Changing a minibinder against Paenibacillus amidophosphoribosyltransferase

Target sequence: MAQYKFRENERYLSILGYMALFAYHQVLLQQLMYKQSPRIDLITYVPVSETRLQERGFNQAEQLARIVAQYAHVPVQSLLQRNRHTIKQSMKSRGNRIEDMKDVFSAVNNANHQLQSLFKIRNPNNPDSQTLRILLVDDVYTTGSTINACAHQLKKSIDPVHKLEIYSLTWARS

Starting binder sequence: MNEEVKKVQKELSELAKKYGIKIEVKVIDDDEDDDDYSDKVLHFNVYLDDDDDDDDDLEKNLKALFKRSPKIKKKLLKKK

Modelled complex:
Amino acid sequence: MAQYKFRENERYLSILGYMALFAYHQVLLQQLMYKQSPRIDLITYVPVSETRLQERGFNQAEQLARIVAQYAHVPVQSLLQRNRHTIKQSMKSRGNRIEDMKDVFSAVNNANHQLQSLFKIRNPNNPDSQTLRILLVDDVYTTGSTINACAHQLKKSIDPVHKLEIYSLTWARS
Amino acid sequence: MNEEVKKVQKELSELAKKYGIKIEVKVIDDDEDDDDYSDKVLHFNVYLDDDDDDDDDLEKNLKALFKRSPKIKKKLLKKK
């Protein structure tokens, strides 16, 4: 929170934003290297914890997602939420984090509706239109368990005839 | 086809090296049992190389990178 409210925090967010834009280009390049038509259809983000929201007043992952979305001309949507069980889970031993992450997140109630509207905008007669490519943004490096749990909930929220391809973007120290 | 992709790949690699940007890419959730869900999440973890030590120049260099990035994006999206 404090990092993004003052002039030095504005510089830090600007740097993270530029790195996110660079990473977006790397995602497109990776798609080309796999001989896919490059695109991202939608950007979403990992929901901030209640503790962090009260400390910061905002979701940093959401801010980064919106920077990329504005550049890419791609919609950003809130598709995920943290369950209230997260408080109990955060007090448990860290040895259980992977299994405990299964219940930390869920798709928001209208996630299917939001995703279905994007499938409809794309040409329904084109087989490529049955797949949405989603960029999932989190602002903190993880061992993958957060990203995996979020991706699982997104895929669980759609009709079986449709497919999500998920690309994730996080930050780390070298 | 591959010539245009090669040009973009080289340009991005040179920019990453110039600005000290590193991206680690890995597949998450490849447990294998397979089958039906599975899918991979292609994870892009972004960080800066420590060999540069001037934060003021970092922001300036990144801004310069992104004055050119719409041209790179256009090449990648195949607009022609």
């Amino acid at each position: 929170m404090a990092q993004y409210k003052f002039r030095e925090n504005e510089r830090y967010l600007s740097i993270l934003g530029y790195m996110a834009l660079f990473a977006y280009h790397q995602v497109l390049l990776q798609q080309l290297m796999y001989k896919q038509s490059p695109r991202i259809d939608l950007i979403t983000y990992v929901p901030v914890s209640e503790t962090r929201l009260q400390e910061r007043g905002f979701n940093q992952a959401e801010q980064l997602a919106r920077i990329v979305a504005q550049y890419a001309h791609v919609p950003v949507q809130s598709l995920l939420q943290r369950n209230r069980h997260t408080i109990k889970q955060s007090m448990k031993s860290r040895g259980n984090r992977i299994e405990d992450m299964k219940d930390v997140f869920s798709a928001v109630n209208n996630a299917n509706h939001q995703l279905q509207s994007l499938f409809k905008i794309r040409n329904p007669n084109n087989p490529d239109s049955q797949t949405l490519r989603i960029l999932l943004v989190d602002d903190v490096y993880t061992t993958g368990s957060t990203i995996n749990a979020c991706a699982h909930q997104l895929k669980k929220s759609i009709d079986p005839v449709h497919k999500l391809e998920i690309y994730s973007l996080t930050w780390a120290r070298s | 086809m591959n010539e245009e992709v090669k040009k973009v790949q080289k340009e991005l690699s040179e920019l990453a090296k110039k600005y000290g940007i590193k991206i680690e890419v890995k597949v998450i959730d490849d447990d294998e049992d397979d089958d039906d869900y599975s899918d991979k999440v292609l994870h892009f973890n972004v960080y800066l190389d420590d060999d540069d030590d001037d934060d003021d120049d970092l922001e300036k260099n990144l801004k310069a990178l992104f004055k050119r990035s719409p041209k790179i994006k256009k090449k990648l999206l195949k607009k022609k």

The site combines a helical face with the edge of a β-strand. The 80-residue binder lays its two helices against target Ile15, Tyr18, Phe22, His25 and Leu29, while its second strand pairs with the target backbone from Ile166 to Ala172. All structures and outcomes here are computed, and none has been measured. Each trial is compared with the baseline, the best design so far.

1. Binder His43, on the second strand, hydrogen-bonds to target Ser168 and Thr170 and rests against the latter. Would swapping the baseline for the p.His43Ser variant improve binding? Yes, an improvement is predicted, and the change is kept. Serine retains only the bond to Ser168, while binder Ile28 and Val41 gain contact with target Gly144 and Ile147. A smaller side chain may let the sheet settle closer.

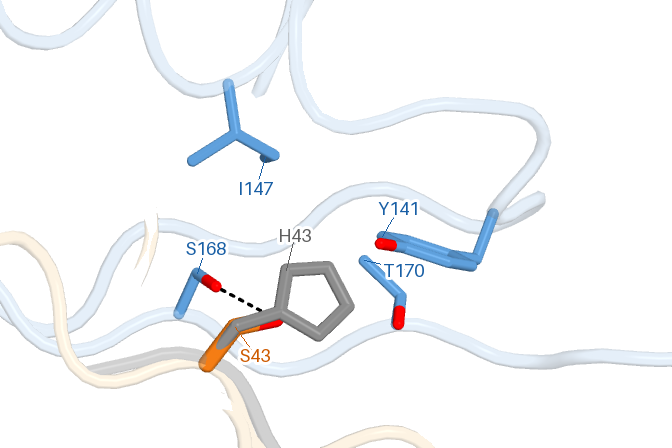
The p.His43Ser change, old side chain gray and new orange, with target Tyr141, Ile147, Ser168 and Thr170 in blue. Here and below, any dashes link polar atoms that lie close in one sampled model; a bond that most other predictions lack is treated as absent in the text.

2. Further along that strand, binder Val46 touches target Met19 and forms backbone hydrogen bonds with Thr170 and Ala172. Would p.Val46Leu bind less well than the baseline? No, it is modelled to bind about as well, and valine stays. Leucine preserves those contacts and also reaches target Ala23 and Trp171, so the extra carbon seems to fit without adding much.

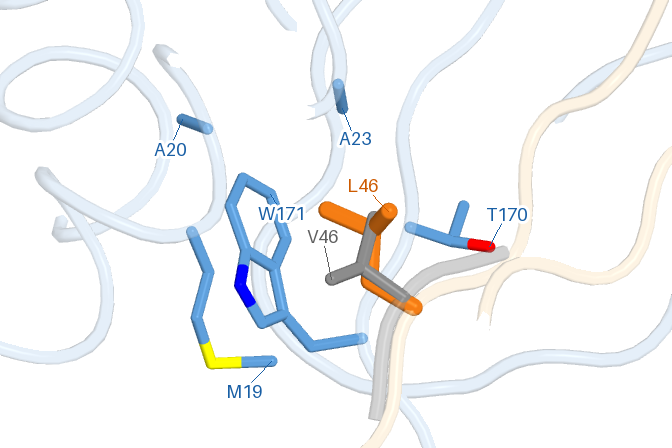
The p.Val46Leu change beside target Met19, Ala23 and Trp171.

3. In the first helix, binder Leu12 lies against target Phe22 and His25. Is p.Leu12Asn worth making? Probably, yes: a gain in binding is predicted, and it joins the baseline. Asparagine touches Phe22 and hydrogen-bonds to target Gln26, while the start of the helix gains contacts with target Leu29 and Met33. Either the pairing of amides or a better-seated helix could account for the gain.

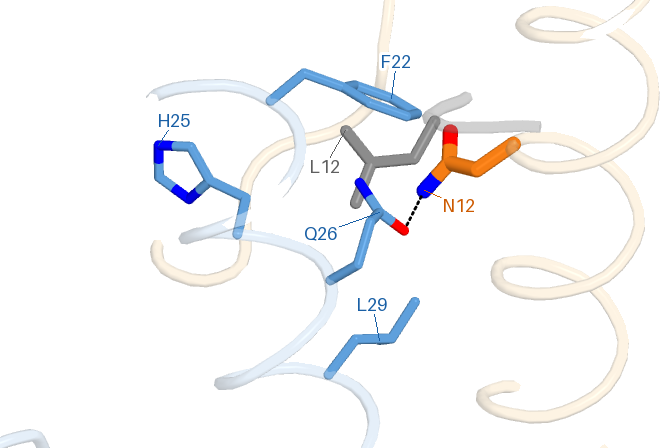
The p.Leu12Asn change among target Phe22, His25, Gln26 and Leu29.

4. Binder Lys26, on the first strand, has no lasting contact with the target. Is p.Lys26Phe predicted to bind less well than the baseline? No, comparable binding is expected, and the baseline stands. The ring only grazes target Tyr141, probably burying too little surface to matter.

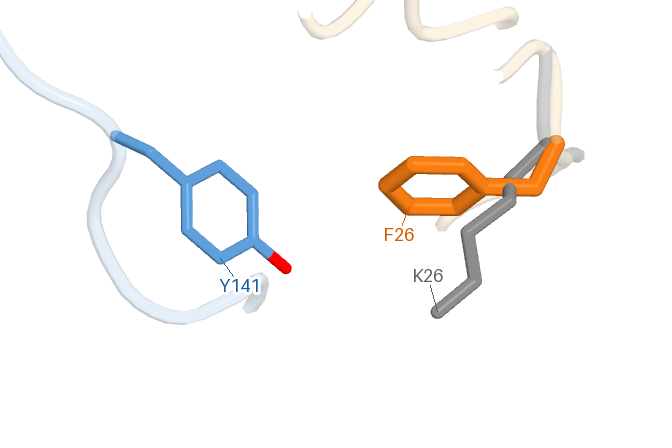
The p.Lys26Phe change near target Tyr141.

5. Binder Lys40, in a loop, makes a backbone hydrogen bond to target Lys155. Does binding rise after p.Lys40Arg? No, predicted binding stays flat, so lysine remains. Arginine merely brushes target Lys155 and Ile166. Binder Asp39 gains a salt bridge to Lys155, but contacts with target Asn148 and Tyr167 are lost nearby, and these shifts may cancel.

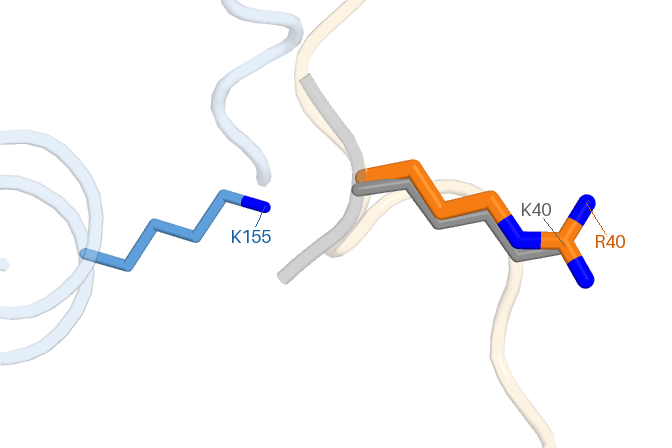
The p.Lys40Arg change near target Lys155.

6. Binder Phe44, on the pairing strand, sets its ring against target Gln26, Val27 and Gln30. Binder Ile72, in the second helix, touches target Leu28, Leu29 and Leu32. Would adopting p.Phe44Tyr with p.Ile72Thr improve the design? No, a setback is predicted, and neither is kept. Tyrosine preserves the backbone pairing and hydrogen-bonds to Gln30, but threonine lets go of the leucines and the binder shifts position. Lost nonpolar contact is a plausible cause, though the effects of the two changes cannot be separated.

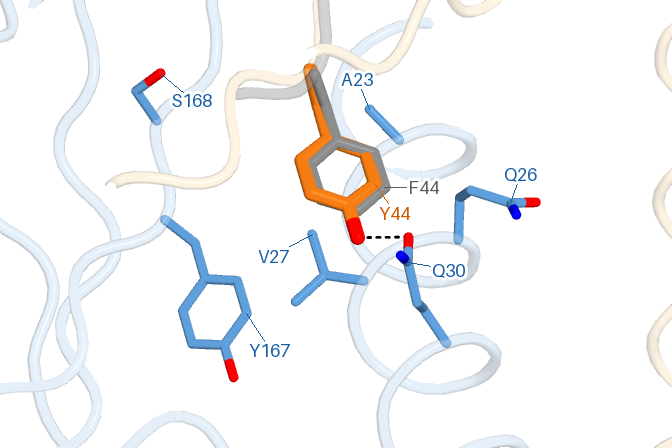
The p.Phe44Tyr change beside target Gln26, Val27 and Gln30.

7. Neither binder Lys73, in the second helix, nor the terminal Lys80 holds a steady target contact in the baseline. Would p.Lys73Glu with p.Lys80Gln bind less well? No, the variant is predicted to bind better, and both changes carry forward. Glu73 hydrogen-bonds to target His25 and lies against it and Leu28, while binder Phe66 and Ser69 also close in on His25. Gln80 stays free, which suggests that Glu73 matters more, although this trial does not isolate it.

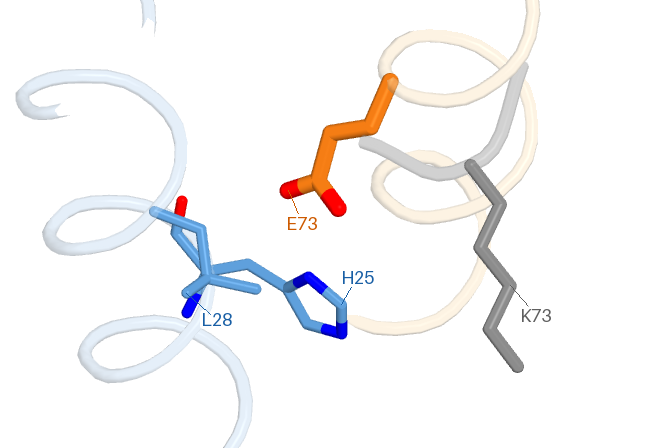
The p.Lys73Glu change beside target His25 and Leu28.

8. Earlier in the second helix, binder Glu59 hydrogen-bonds to target Ser14 and touches Ile15 and Tyr18. Is p.Glu59Val worthwhile? Not for binding, where no difference is expected, so glutamate stays. Valine touches the same residues without the hydrogen bond, perhaps trading a polar interaction for nonpolar contact of similar value.

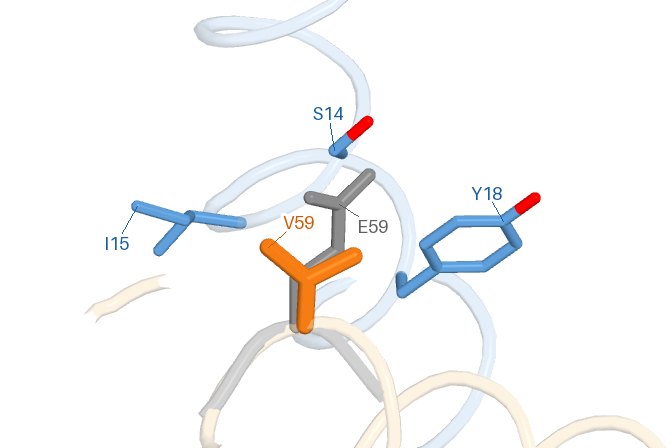
The p.Glu59Val change beside target Ser14, Ile15 and Tyr18.

9. Binder Phe66, midway along that helix, nestles among target Tyr18, Leu21, Phe22, His25 and Tyr71. Would one expect p.Phe66Gly to bind less well than the baseline? Yes, it is predicted to bind far less well, and the change is dropped. Glycine keeps none of these contacts, and the binder's first helix loses hydrogen bonds to target Gln26 and Gln30. Removing the ring probably leaves a cavity, and glycine's flexibility may also loosen the helix.

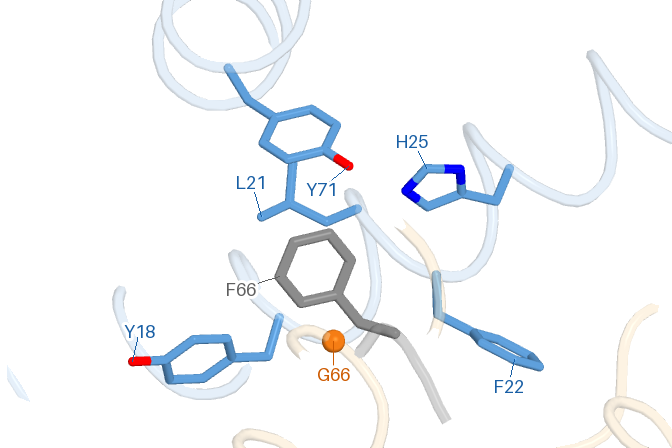
The p.Phe66Gly change among target Tyr18, Leu21, Phe22, His25 and Tyr71.

10. With binder Phe66 back in that pocket, binder Pro70 sits a turn away against target His25. Does binding rise after p.Phe66Leu with p.Pro70Val? No, it is computed to stay level, and neither is adopted. Leucine still reaches target Tyr18, Leu21 and His25, and valine still touches His25. A sizeable nonpolar side chain at position 66 apparently suffices without being aromatic, at least alongside Val70.

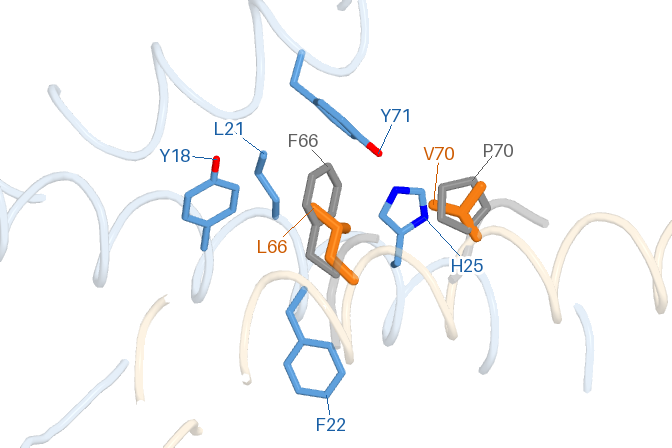
The p.Phe66Leu and p.Pro70Val changes with target Tyr18, Leu21, Phe22, His25 and Tyr71.

11. Binder Leu65, also in the second helix, leans on target Phe22. Would replacing the baseline with the p.Leu65Ala variant be an improvement? No, a large setback is predicted, and leucine stays. Alanine falls short of the target. Binder Leu15 and Ile21 pick up contact with Phe22, but the first helix loses contacts with target Gln30 and Met33, suggesting that the gap disturbs how both helices sit.

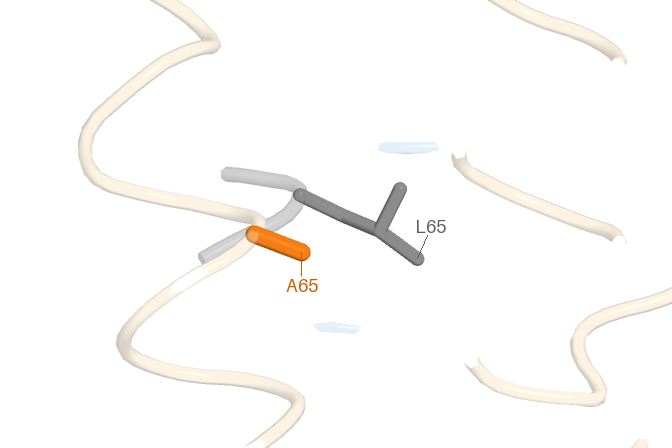
The p.Leu65Ala change, with the old binder laid onto the new pose and no target residue near enough to draw.

12. Binder Leu65 again starts out against target Phe22. Would p.Leu65Phe bind less well than the baseline? Yes, far less well in the prediction, so it is set aside. The new ring still touches Phe22, yet binder Lys6, Gln9 and Glu59 lose contacts with target Met33, Gln30 and Ile15, respectively. Since smaller and larger replacements both fare poorly, this position probably depends on leucine's size and shape.

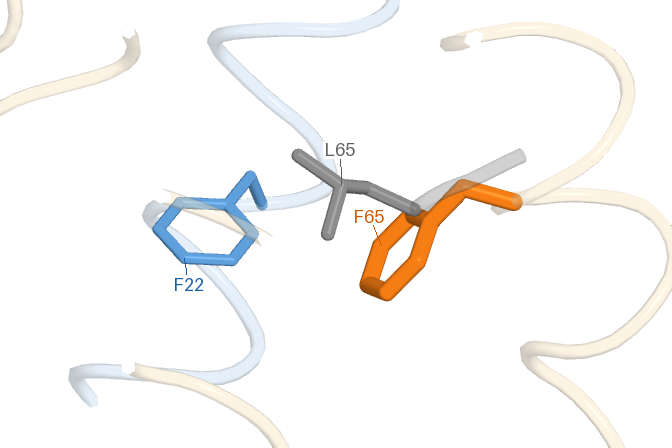
The p.Leu65Phe change beside target Phe22, with the old binder laid onto the new pose.

13. On the pairing strand, binder Val46 now touches target Met19 and Trp171. Is p.Val46Thr worth a place? Probably not: binding is predicted to fall, and valine is retained. Threonine keeps the backbone bonds and the Met19 contact but loses Trp171. It resembles valine in shape, and leucine is tolerated here, so the likely cost is a hydroxyl in nonpolar surroundings.

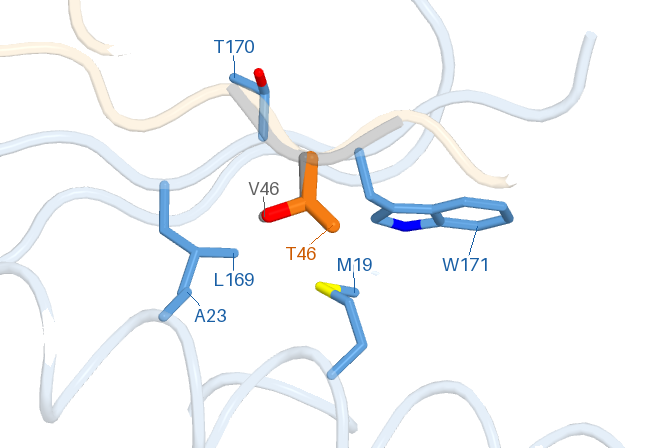
The p.Val46Thr change beside target Met19, Thr170 and Trp171.

14. Binder Asp55, near the start of the second helix, touches target Ile15. Would a loss of binding be expected from p.Asp55Glu? No, similar binding is predicted, and the baseline is unchanged. Glutamate carries the same charge and makes the same contact, so its extra length seems to find no use.

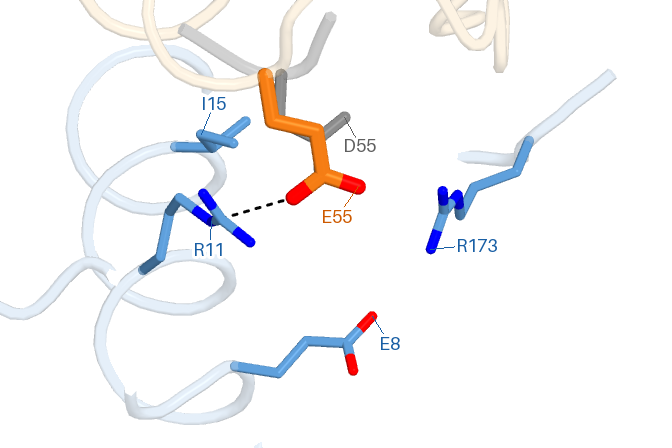
The p.Asp55Glu change with target Glu8, Arg11, Ile15 and Arg173.

15. Binder Asp30, in a loop, only skims target Asn148 and His152. Does binding increase with p.Asp30Tyr? No, it is predicted to hold steady, and aspartate remains. Tyrosine settles against Asn148, but contact with this polar residue may offer a ring little reward.

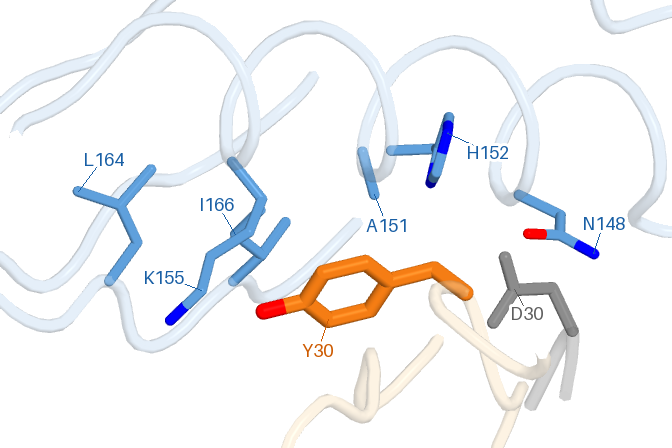
The p.Asp30Tyr change near target Asn148, Ala151 and His152, with the old binder laid onto the new pose.

16. Binder Val41, early in the pairing strand, contacts target Ile147 and Ile166. Would trading the baseline for p.Val41Leu improve matters? No, it is modelled as a sideways move and is not kept. Leucine additionally reaches target Asn148 and Ala151. As at position 46, valine may already supply most of the useful nonpolar contact.

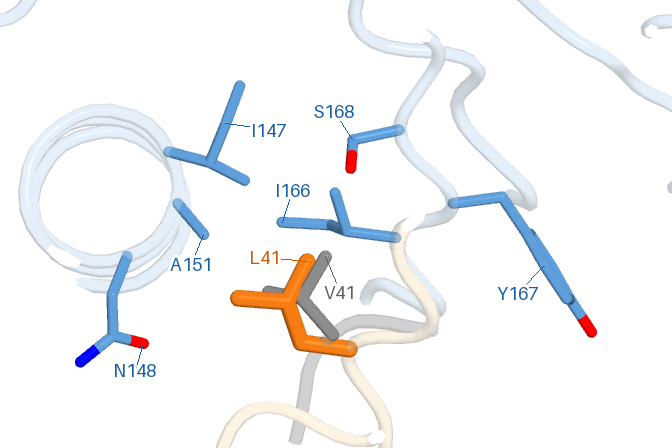
The p.Val41Leu change among target Ile147, Asn148, Ala151 and Ile166.

17. Binder Val5, in the first helix, touches target Leu29, Leu32 and Met33. Would p.Val5Ala bind less well than the baseline? No, better binding is predicted, and it becomes the baseline. Alanine keeps Leu32 and Met33, binder Met1 meets target Met33 and Tyr34, and binder Asn2 forms a backbone hydrogen bond with Met33. The small, helix-friendly residue may let the tip of the chain approach, outweighing the loss of the bond from binder Asn12 to target Gln26.

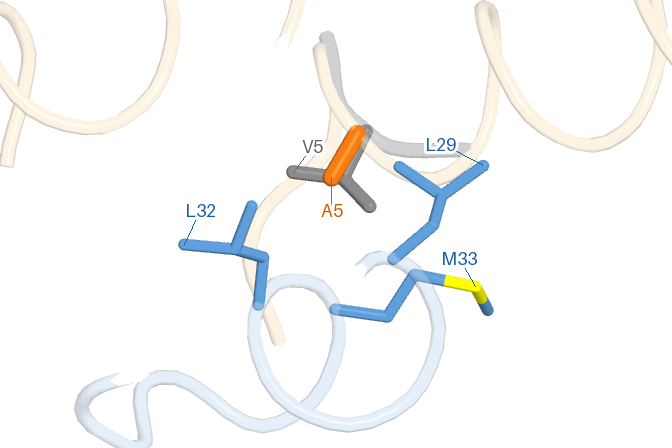
The p.Val5Ala change beside target Leu29, Leu32 and Met33.

18. Binder Glu73 hydrogen-bonds to target His25 and lies along it, Leu28 and Leu32. Is p.Glu73Gln worth making? Probably not: binding is predicted to fall sharply, and glutamate stays. Glutamine keeps the hydrogen bond but loses the close packing, and binder Phe66 parts from target Phe22. The two side chains are nearly the same size, so the negative charge may be what matters, though the contacts do not show how.

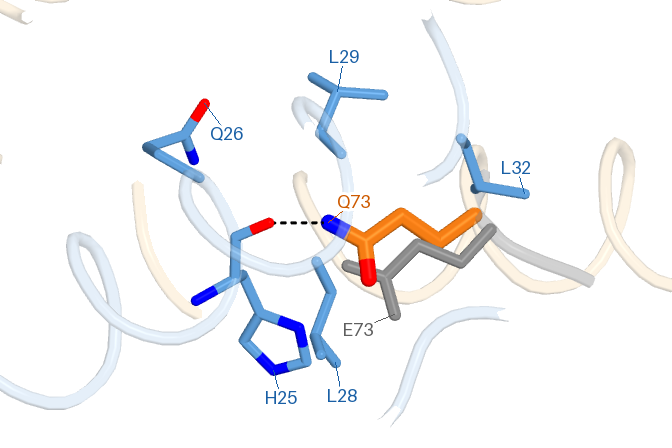
The p.Glu73Gln change beside target His25, Leu28 and Leu32.

The best design overall comes from trial 17 and carries p.Val5Ala, p.Leu12Asn, p.His43Ser, p.Lys73Glu and p.Lys80Gln. It is predicted to bind far better than the starting binder, with a confidently modelled interface.

Final binder sequence: MNEEAKKVQKENSELAKKYGIKIEVKVIDDDEDDDDYSDKVLSFNVYLDDDDDDDDDLEKNLKALFKRSPKIEKKLLKKQ

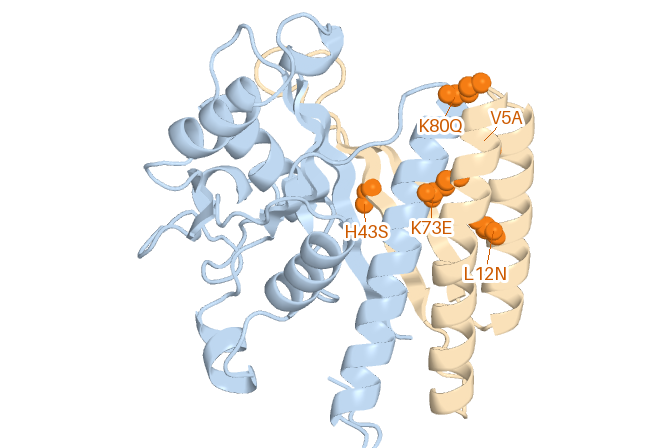
The final complex, target pale blue and binder pale orange, with side chains that differ from the start as orange spheres.

What does this target want from a binder? The predictions favor a strand paired with target Ile166 through Ser174, backed by helices that cover the face around target Tyr18, Phe22 and His25. On the binder's strand, they favor serine over histidine at 43 and a nonpolar valine or leucine at 41 and 46. In its second helix, they favor leucine at 65, a bulky nonpolar residue at 66 and glutamate at 73, facing target His25. In its first helix, they prefer a small alanine at 5 and asparagine over leucine at 12, although that asparagine has no steady target contact in the final model.

The predictions argue against emptying position 66, shrinking or enlarging Leu65, putting a hydroxyl at 46, neutralizing Glu73, or combining Tyr44 with Thr72. Aromatic rings at binder positions 26 and 30, and swaps that preserve charge at 40 and 55, bring no expected gain. Added reach alone earns little in these models, whereas trimming a side chain can help where it seems to let neighboring residues meet the target.